# A minibinder against a DUF86 domain-containing protein

A helical glycine ringed by nonpolar side chains is the most distinctive residue of this site. Having no side chain, it leaves room for a partner to approach, while acidic residues and threonines form a polar surface nearby. The target is a DUF86 domain-containing protein from Eubacteriales, and the binder is a three-helix protein of 68 residues.

Target sequence: MTIPNRDIQILQKIQGYCDDIMFTHTEYDRNYNTFCSNPTYRNAIALCLLQIGELVKKLSDEFVQSHTTIPWKAIRGMRNVVAHEYGHIDIDTIWETSETGIIELRDFCAAQIRLQQGQNSFSDLTIS

Starting binder: DEQEERDEREFNRMTAEYRRLKRQGASKEEIIAILRKMVSFYEEHLPNSNPRIGAIWWWAQAELARLQ

Predicted complex (target, then binder):
Amino acid sequence: MTIPNRDIQILQKIQGYCDDIMFTHTEYDRNYNTFCSNPTYRNAIALCLLQIGELVKKLSDEFVQSHTTIPWKAIRGMRNVVAHEYGHIDIDTIWETSETGIIELRDFCAAQIRLQQGQNSFSDLTIS
Amino acid sequence: DEQEERDEREFNRMTAEYRRLKRQGASKEEIIAILRKMVSFYEEHLPNSNPRIGAIWWWAQAELARLQ
């Protein structure tokens, strides 16, 4: 299957936000109590989750339908996690969704990007 | 509809129970058991019904896989 260049560009952006989440957790020592008391920490994570949810909506239908091991509809739901609680942030849901699933999504993006790079390198060799 | 709302409330109760067990320092086995309940309940009753619950399910299945 050929991965469109636009989908790869979207995956690169998603990977960047996943990396930002992981970096932010490292900067605050993955401390749940700090997460609960520090809006700078929470807002940084929440912004990244929001952007990931928006970017997933832009992936082509063909790409989404051919990669069903990733629950794309559920990942789009991260926008609703961030925006759901008027006046009251759902801190625990944001904390939970910013952990294990983000690592898996980041690794998926990296793998797809590397597959594209290998395909481009093979194509270059066959052209010359 | 009323059944979907009841199912969403039940999933939310399981999520709250998970959080309670975590705060209490529950064993790894107890955490795995509640995560299994959440994942199974979602897949049977709630797939694609509520995006926020879907995000929680996504995290729960990833955490379950990590712990097993």

All structures and binding effects here come from computation, not from experiment. Each candidate makes one replacement in the working design, the best binder so far.

## The face of helix 3

Gly54→Trp, in helix 3, is predicted to be strongly deleterious. The glycine only grazes target Ala74, and with tryptophan the binder cannot be placed reliably. There is probably too little room for an indole ring, and glycine stays.

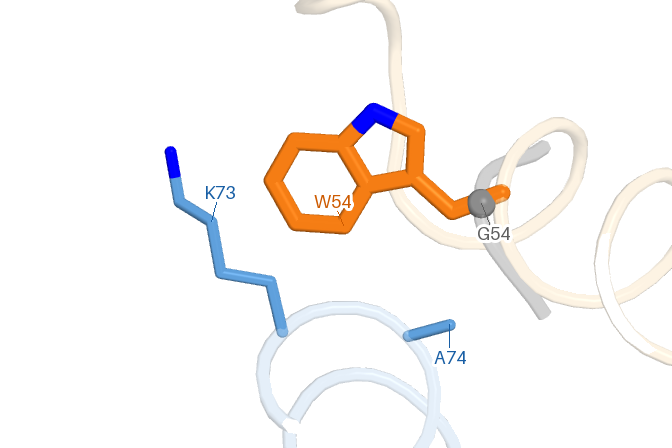
Gly54→Trp near target Lys73 and Ala74, with the old residue in gray, the new in orange and the target's residues in blue. The close-ups each come from a single predicted structure, whose polar contacts are dashed; only those that persist from model to model count as bonds in the text.

With Ala65→Arg, farther along the helix, predicted affinity rises. Alanine has no steady partner, whereas arginine forms a salt bridge with target Glu104. Its length and positive charge likely bring an unused acidic group into play. Arg65 joins the working design.

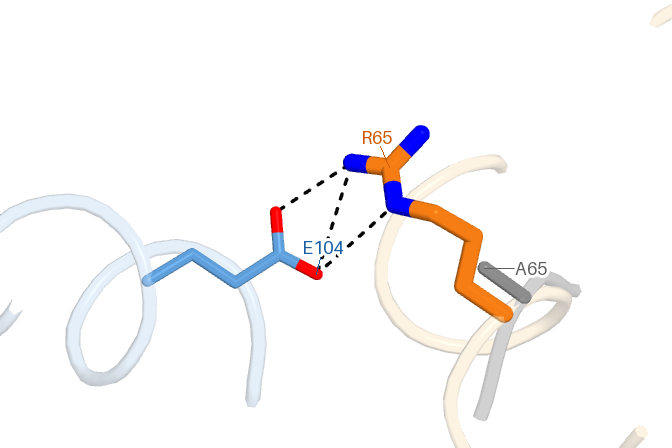
Ala65→Arg beside target Glu104.

Trp59→Ala, in mid-helix, is predicted to boost binding greatly. Both residues rest against target Glu96 and Thr97, but alanine adds a hydrogen bond from its backbone to target Thr100. Binder Trp58 also gains contact with Thr97, while Thr100 loses a hydrogen bond from binder Glu63 and packing from binder Arg66. Removing bulk plausibly lets the helix seat better, and Ala59 is carried forward.

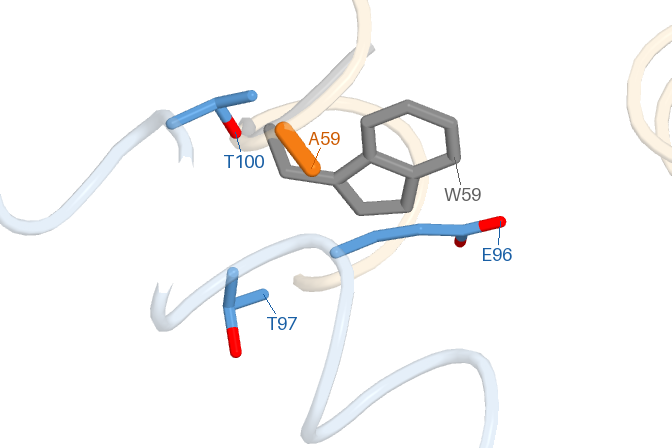
Trp59→Ala with target Glu96, Thr97 and Thr100.

Trp57→Val is predicted to be neutral and is not kept. The tryptophan leans on target Pro71, a loop residue, while the shorter valine makes no lasting contact. This ring contact therefore seems dispensable.

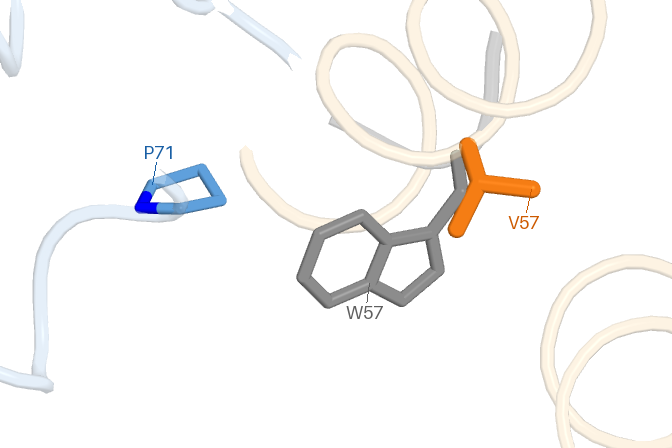
Trp57→Val next to target Pro71.

## The amino terminus and the loop before helix 3

Glu2→Pro, at the start of helix 1, leaves predicted affinity about the same. Neither residue engages the target, and the first turn of a helix generally tolerates proline. Glu2 remains.

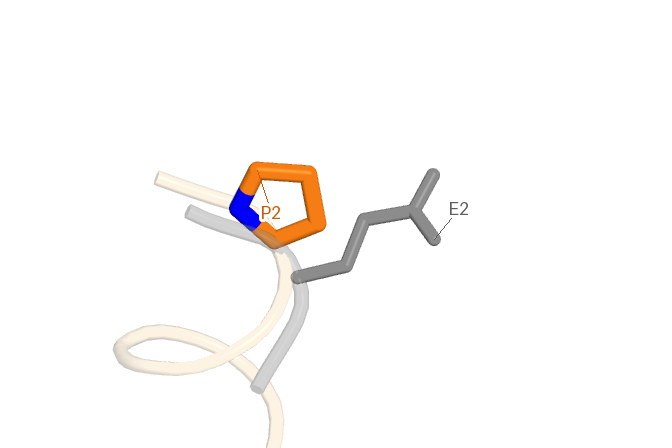
Glu2→Pro, with no target residue close enough to draw.

In the loop, Asn48→Asp makes little difference to the modelled interaction. A hydrogen bond to target Lys73 becomes a salt bridge, perhaps worth little because water competes for both charges. Asparagine is retained.

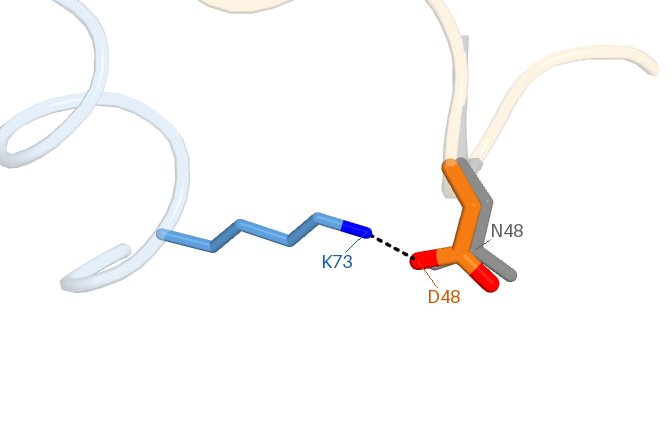
Asn48→Asp beside target Lys73.

## The nonpolar pocket and its polar surroundings

Trp58→Lys, in helix 3, is expected to reduce affinity sharply. Tryptophan occupies a pocket formed by target Pro71, Ile75, Met78, Thr97, Gly101 and Leu105, and the lysine variant has no dependable binding position. The likely cost is losing a broad ring while bringing a charge to a largely nonpolar surface. Tryptophan stays.

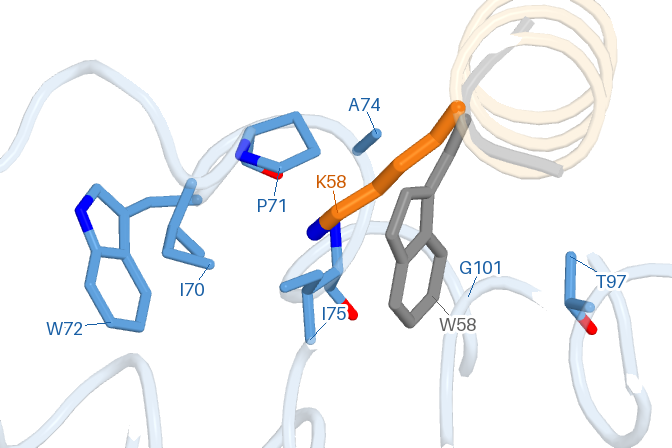
Trp58→Lys laid onto the earlier pose, with target Ile70, Pro71, Trp72, Ala74, Ile75, Thr97 and Gly101.

With Arg19→Leu, in helix 1, the modelled interaction gets much weaker. Arginine lies against target Asp92, hydrogen-bonds to Thr93 and pairs with the charge of Glu96. Leucine can form neither polar bond and instead meets target His88 and Ile89. The binder shifts, gaining some contacts but pulling its Ala59 away from target Glu96 and Thr97. Arginine appears to hold the binder in register and is kept.

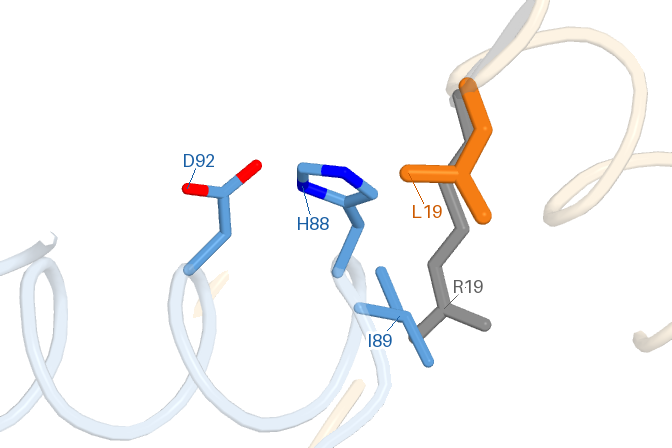
Arg19→Leu with the old binder laid onto the new pose, near target His88, Ile89 and Asp92.

Back in the loop, Asn48→His is predicted to be neutral. The hydrogen bond to target Lys73 gives way to a glancing contact, suggesting that the bond contributes little. The working design is unchanged.

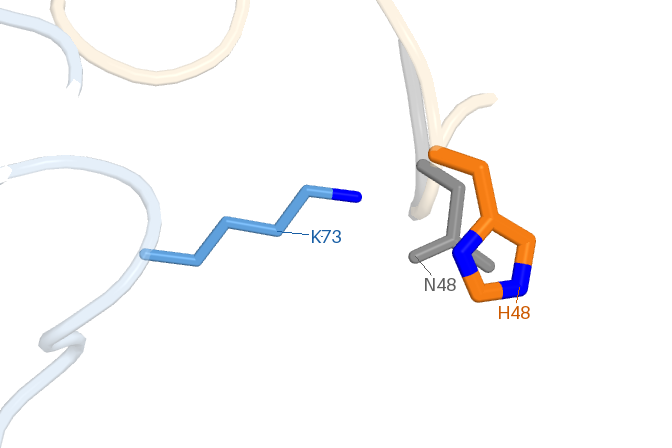
Asn48→His near target Lys73.

Predicted affinity falls with Trp58→Phe. Phenylalanine still meets target Pro71, Ile75, Met78 and Gly101 but misses Thr97 and Leu105, and binder Ala59 also loses Thr97. A smaller aromatic ring seems to suit the pocket better than lysine does, yet fills only part of it. Trp58 remains.

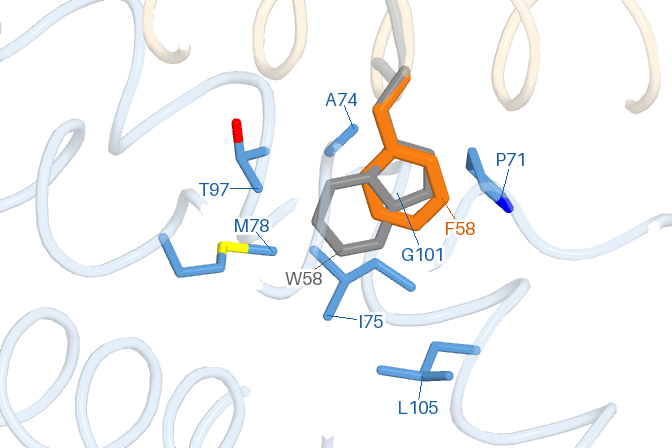
Trp58→Phe among target Pro71, Ala74, Ile75, Met78, Thr97, Gly101 and Leu105.

Arg19→Lys is predicted to diminish binding greatly and is discarded. Lysine forms a salt bridge with target Asp90 in place of arginine's contacts with Asp92, Thr93 and Glu96, and binder Ala59 loses its backbone bond to target Thr100. Charge alone is apparently insufficient: arginine's flat guanidinium group can bridge partners in a way that neither lysine nor leucine reproduces.

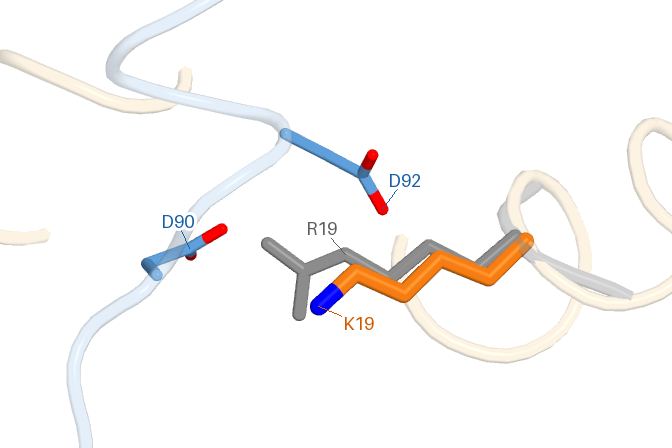
Arg19→Lys with the old binder laid onto the new pose, beside target Asp90 and Asp92.

## The periphery of the interface

Arg65→Met, late in helix 3, is expected to leave affinity much as it is. The salt bridge to target Glu104 dwindles to a light touch, but binder Trp58 and Gln61 gain hydrogen bonds to that glutamate. These may compensate, which would explain why methionine matches arginine where alanine does not. Arg65 stays.

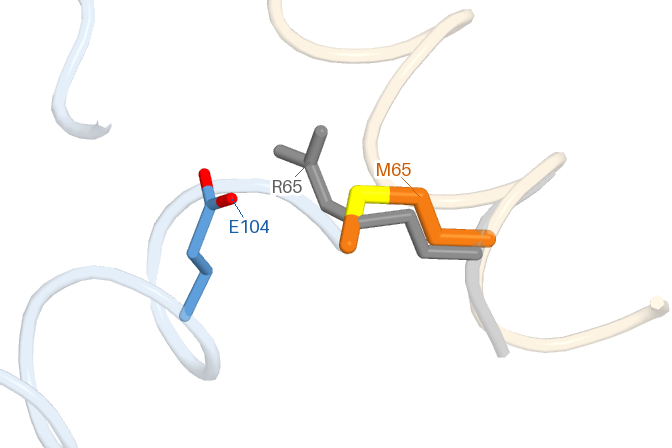
Arg65→Met beside target Glu104.

His45→Asn, in helix 2, has no clear effect on predicted binding and is not adopted. Neither side chain has a steady partner on the target.

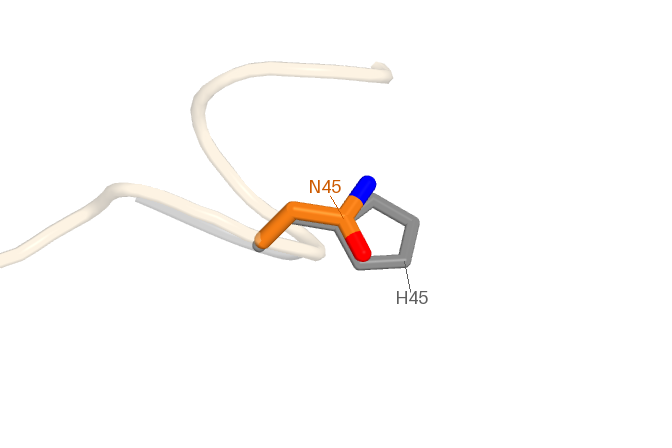
His45→Asn, with no target residue near enough to show.

The modelled interaction holds steady with Asn48→Met. Methionine merely brushes target Lys73, giving up the hydrogen bond. Asparagine stays, although the similar results for aspartate, histidine and methionine suggest a permissive loop position.

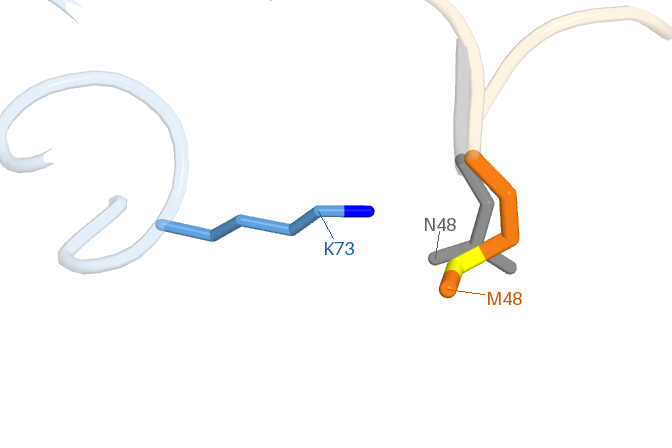
Asn48→Met next to target Lys73.

## Along helix 3

Ala59→Leu makes predicted affinity fall steeply. Alanine fits against target Glu96 and Thr97 with its backbone bonded to Thr100, whereas leucine yields no trustworthy arrangement of the complex. Alanine outperforms both leucine and tryptophan, which suggests tight space, and it is retained. Shape probably matters too, since the larger but flat tryptophan does allow a defined complex.

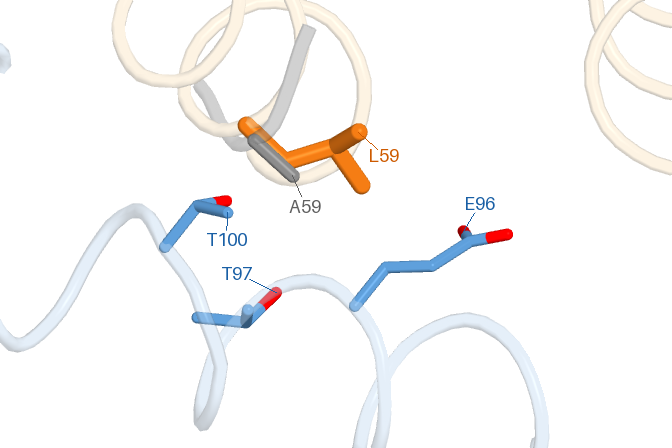
Ala59→Leu with target Glu96, Thr97 and Thr100.

Ile56→Lys is predicted to be neutral. Isoleucine sits against target Thr93, while lysine only skims Thr93 and Asp90. This polar patch seems to depend little on nonpolar packing here. Ile56 remains.

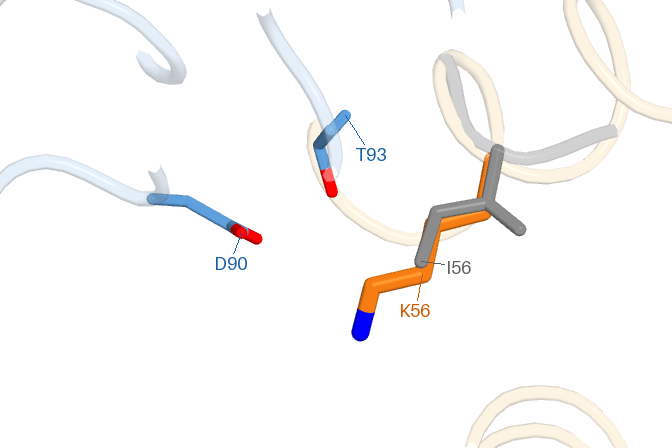
Ile56→Lys near target Asp90 and Thr93.

With Arg66→His, near the helix's end, expected affinity hardly moves. In the working design arginine hydrogen-bonds to the backbone of target Glu99, and histidine finds no stable contact. The bond appears expendable, though arginine is kept.

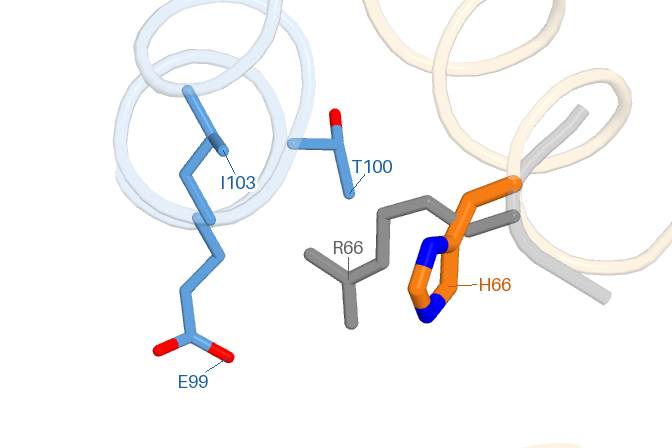
Arg66→His with target Glu99, Thr100 and Ile103.

Trp57→Tyr is expected to enhance affinity. Either ring rests on target Pro71, but with tyrosine, binder Arg65 gains a hydrogen bond to the backbone of target Thr69. Tyrosine may permit a small adjustment while preserving the proline contact that valine loses, although its own contacts do not explain the gain. Tyr57 enters the working design.

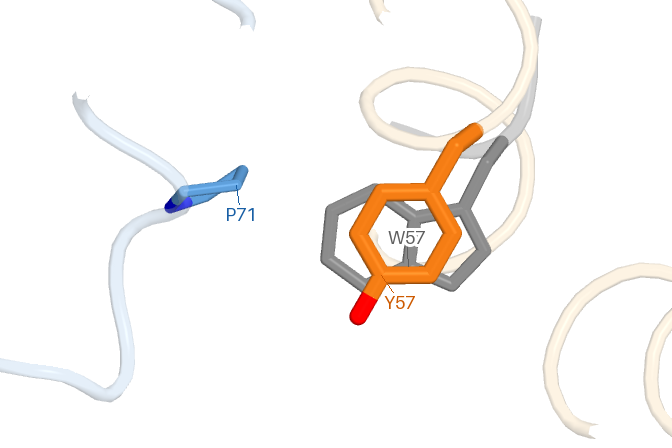
Trp57→Tyr beside target Pro71.

Glu63→Tyr leaves predicted binding essentially unchanged. Both side chains lie against target Thr100, so the ring seems to add nothing, and glutamate stays.

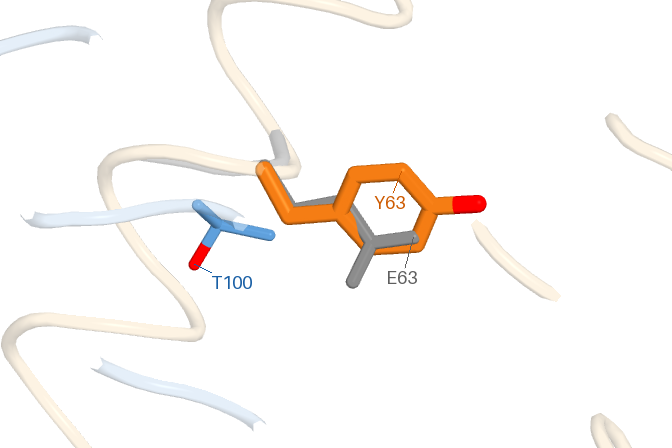
Glu63→Tyr next to target Thr100.

## The interface as a whole

The best design combines Trp57→Tyr + Trp59→Ala + Ala65→Arg. Its predicted binding is far stronger than that of the starting binder, and its interface is modelled with confidence.

Final binder: DEQEERDEREFNRMTAEYRRLKRQGASKEEIIAILRKMVSFYEEHLPNSNPRIGAIYWAAQAELRRLQ

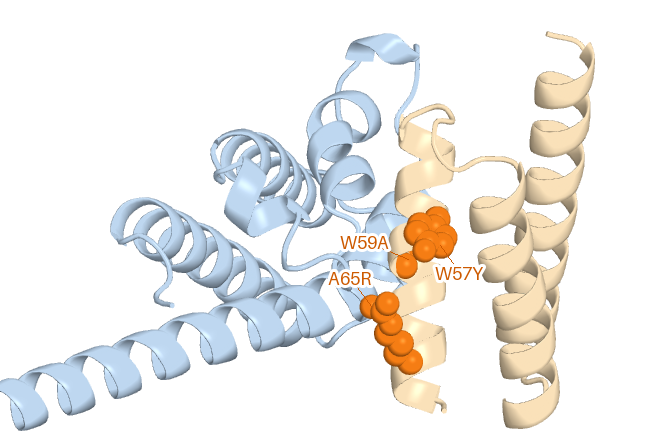
The final complex, with the target in pale blue, the binder in pale orange and the side chains of Tyr57, Ala59 and Arg65 as orange spheres.

The predictions favor two anchors on the binder: tryptophan at position 58, filling the pocket around target Gly101, and arginine at 19, engaging target Asp92, Thr93 and Glu96. They also favor small residues where helix 3 approaches the target, with glycine at 54 and alanine at 59. Tyrosine is the preferred partner at 57 for target Pro71, and position 65 benefits from a long side chain near target Glu104, either arginine or methionine.

Binder positions 2, 45, 48, 56, 63 and 66 tolerate the replacements tried without a predicted gain. The changes to avoid, by these predictions, are bulk at 54 or 59, a charge or smaller ring at 58, and the loss of arginine at 19, even to lysine.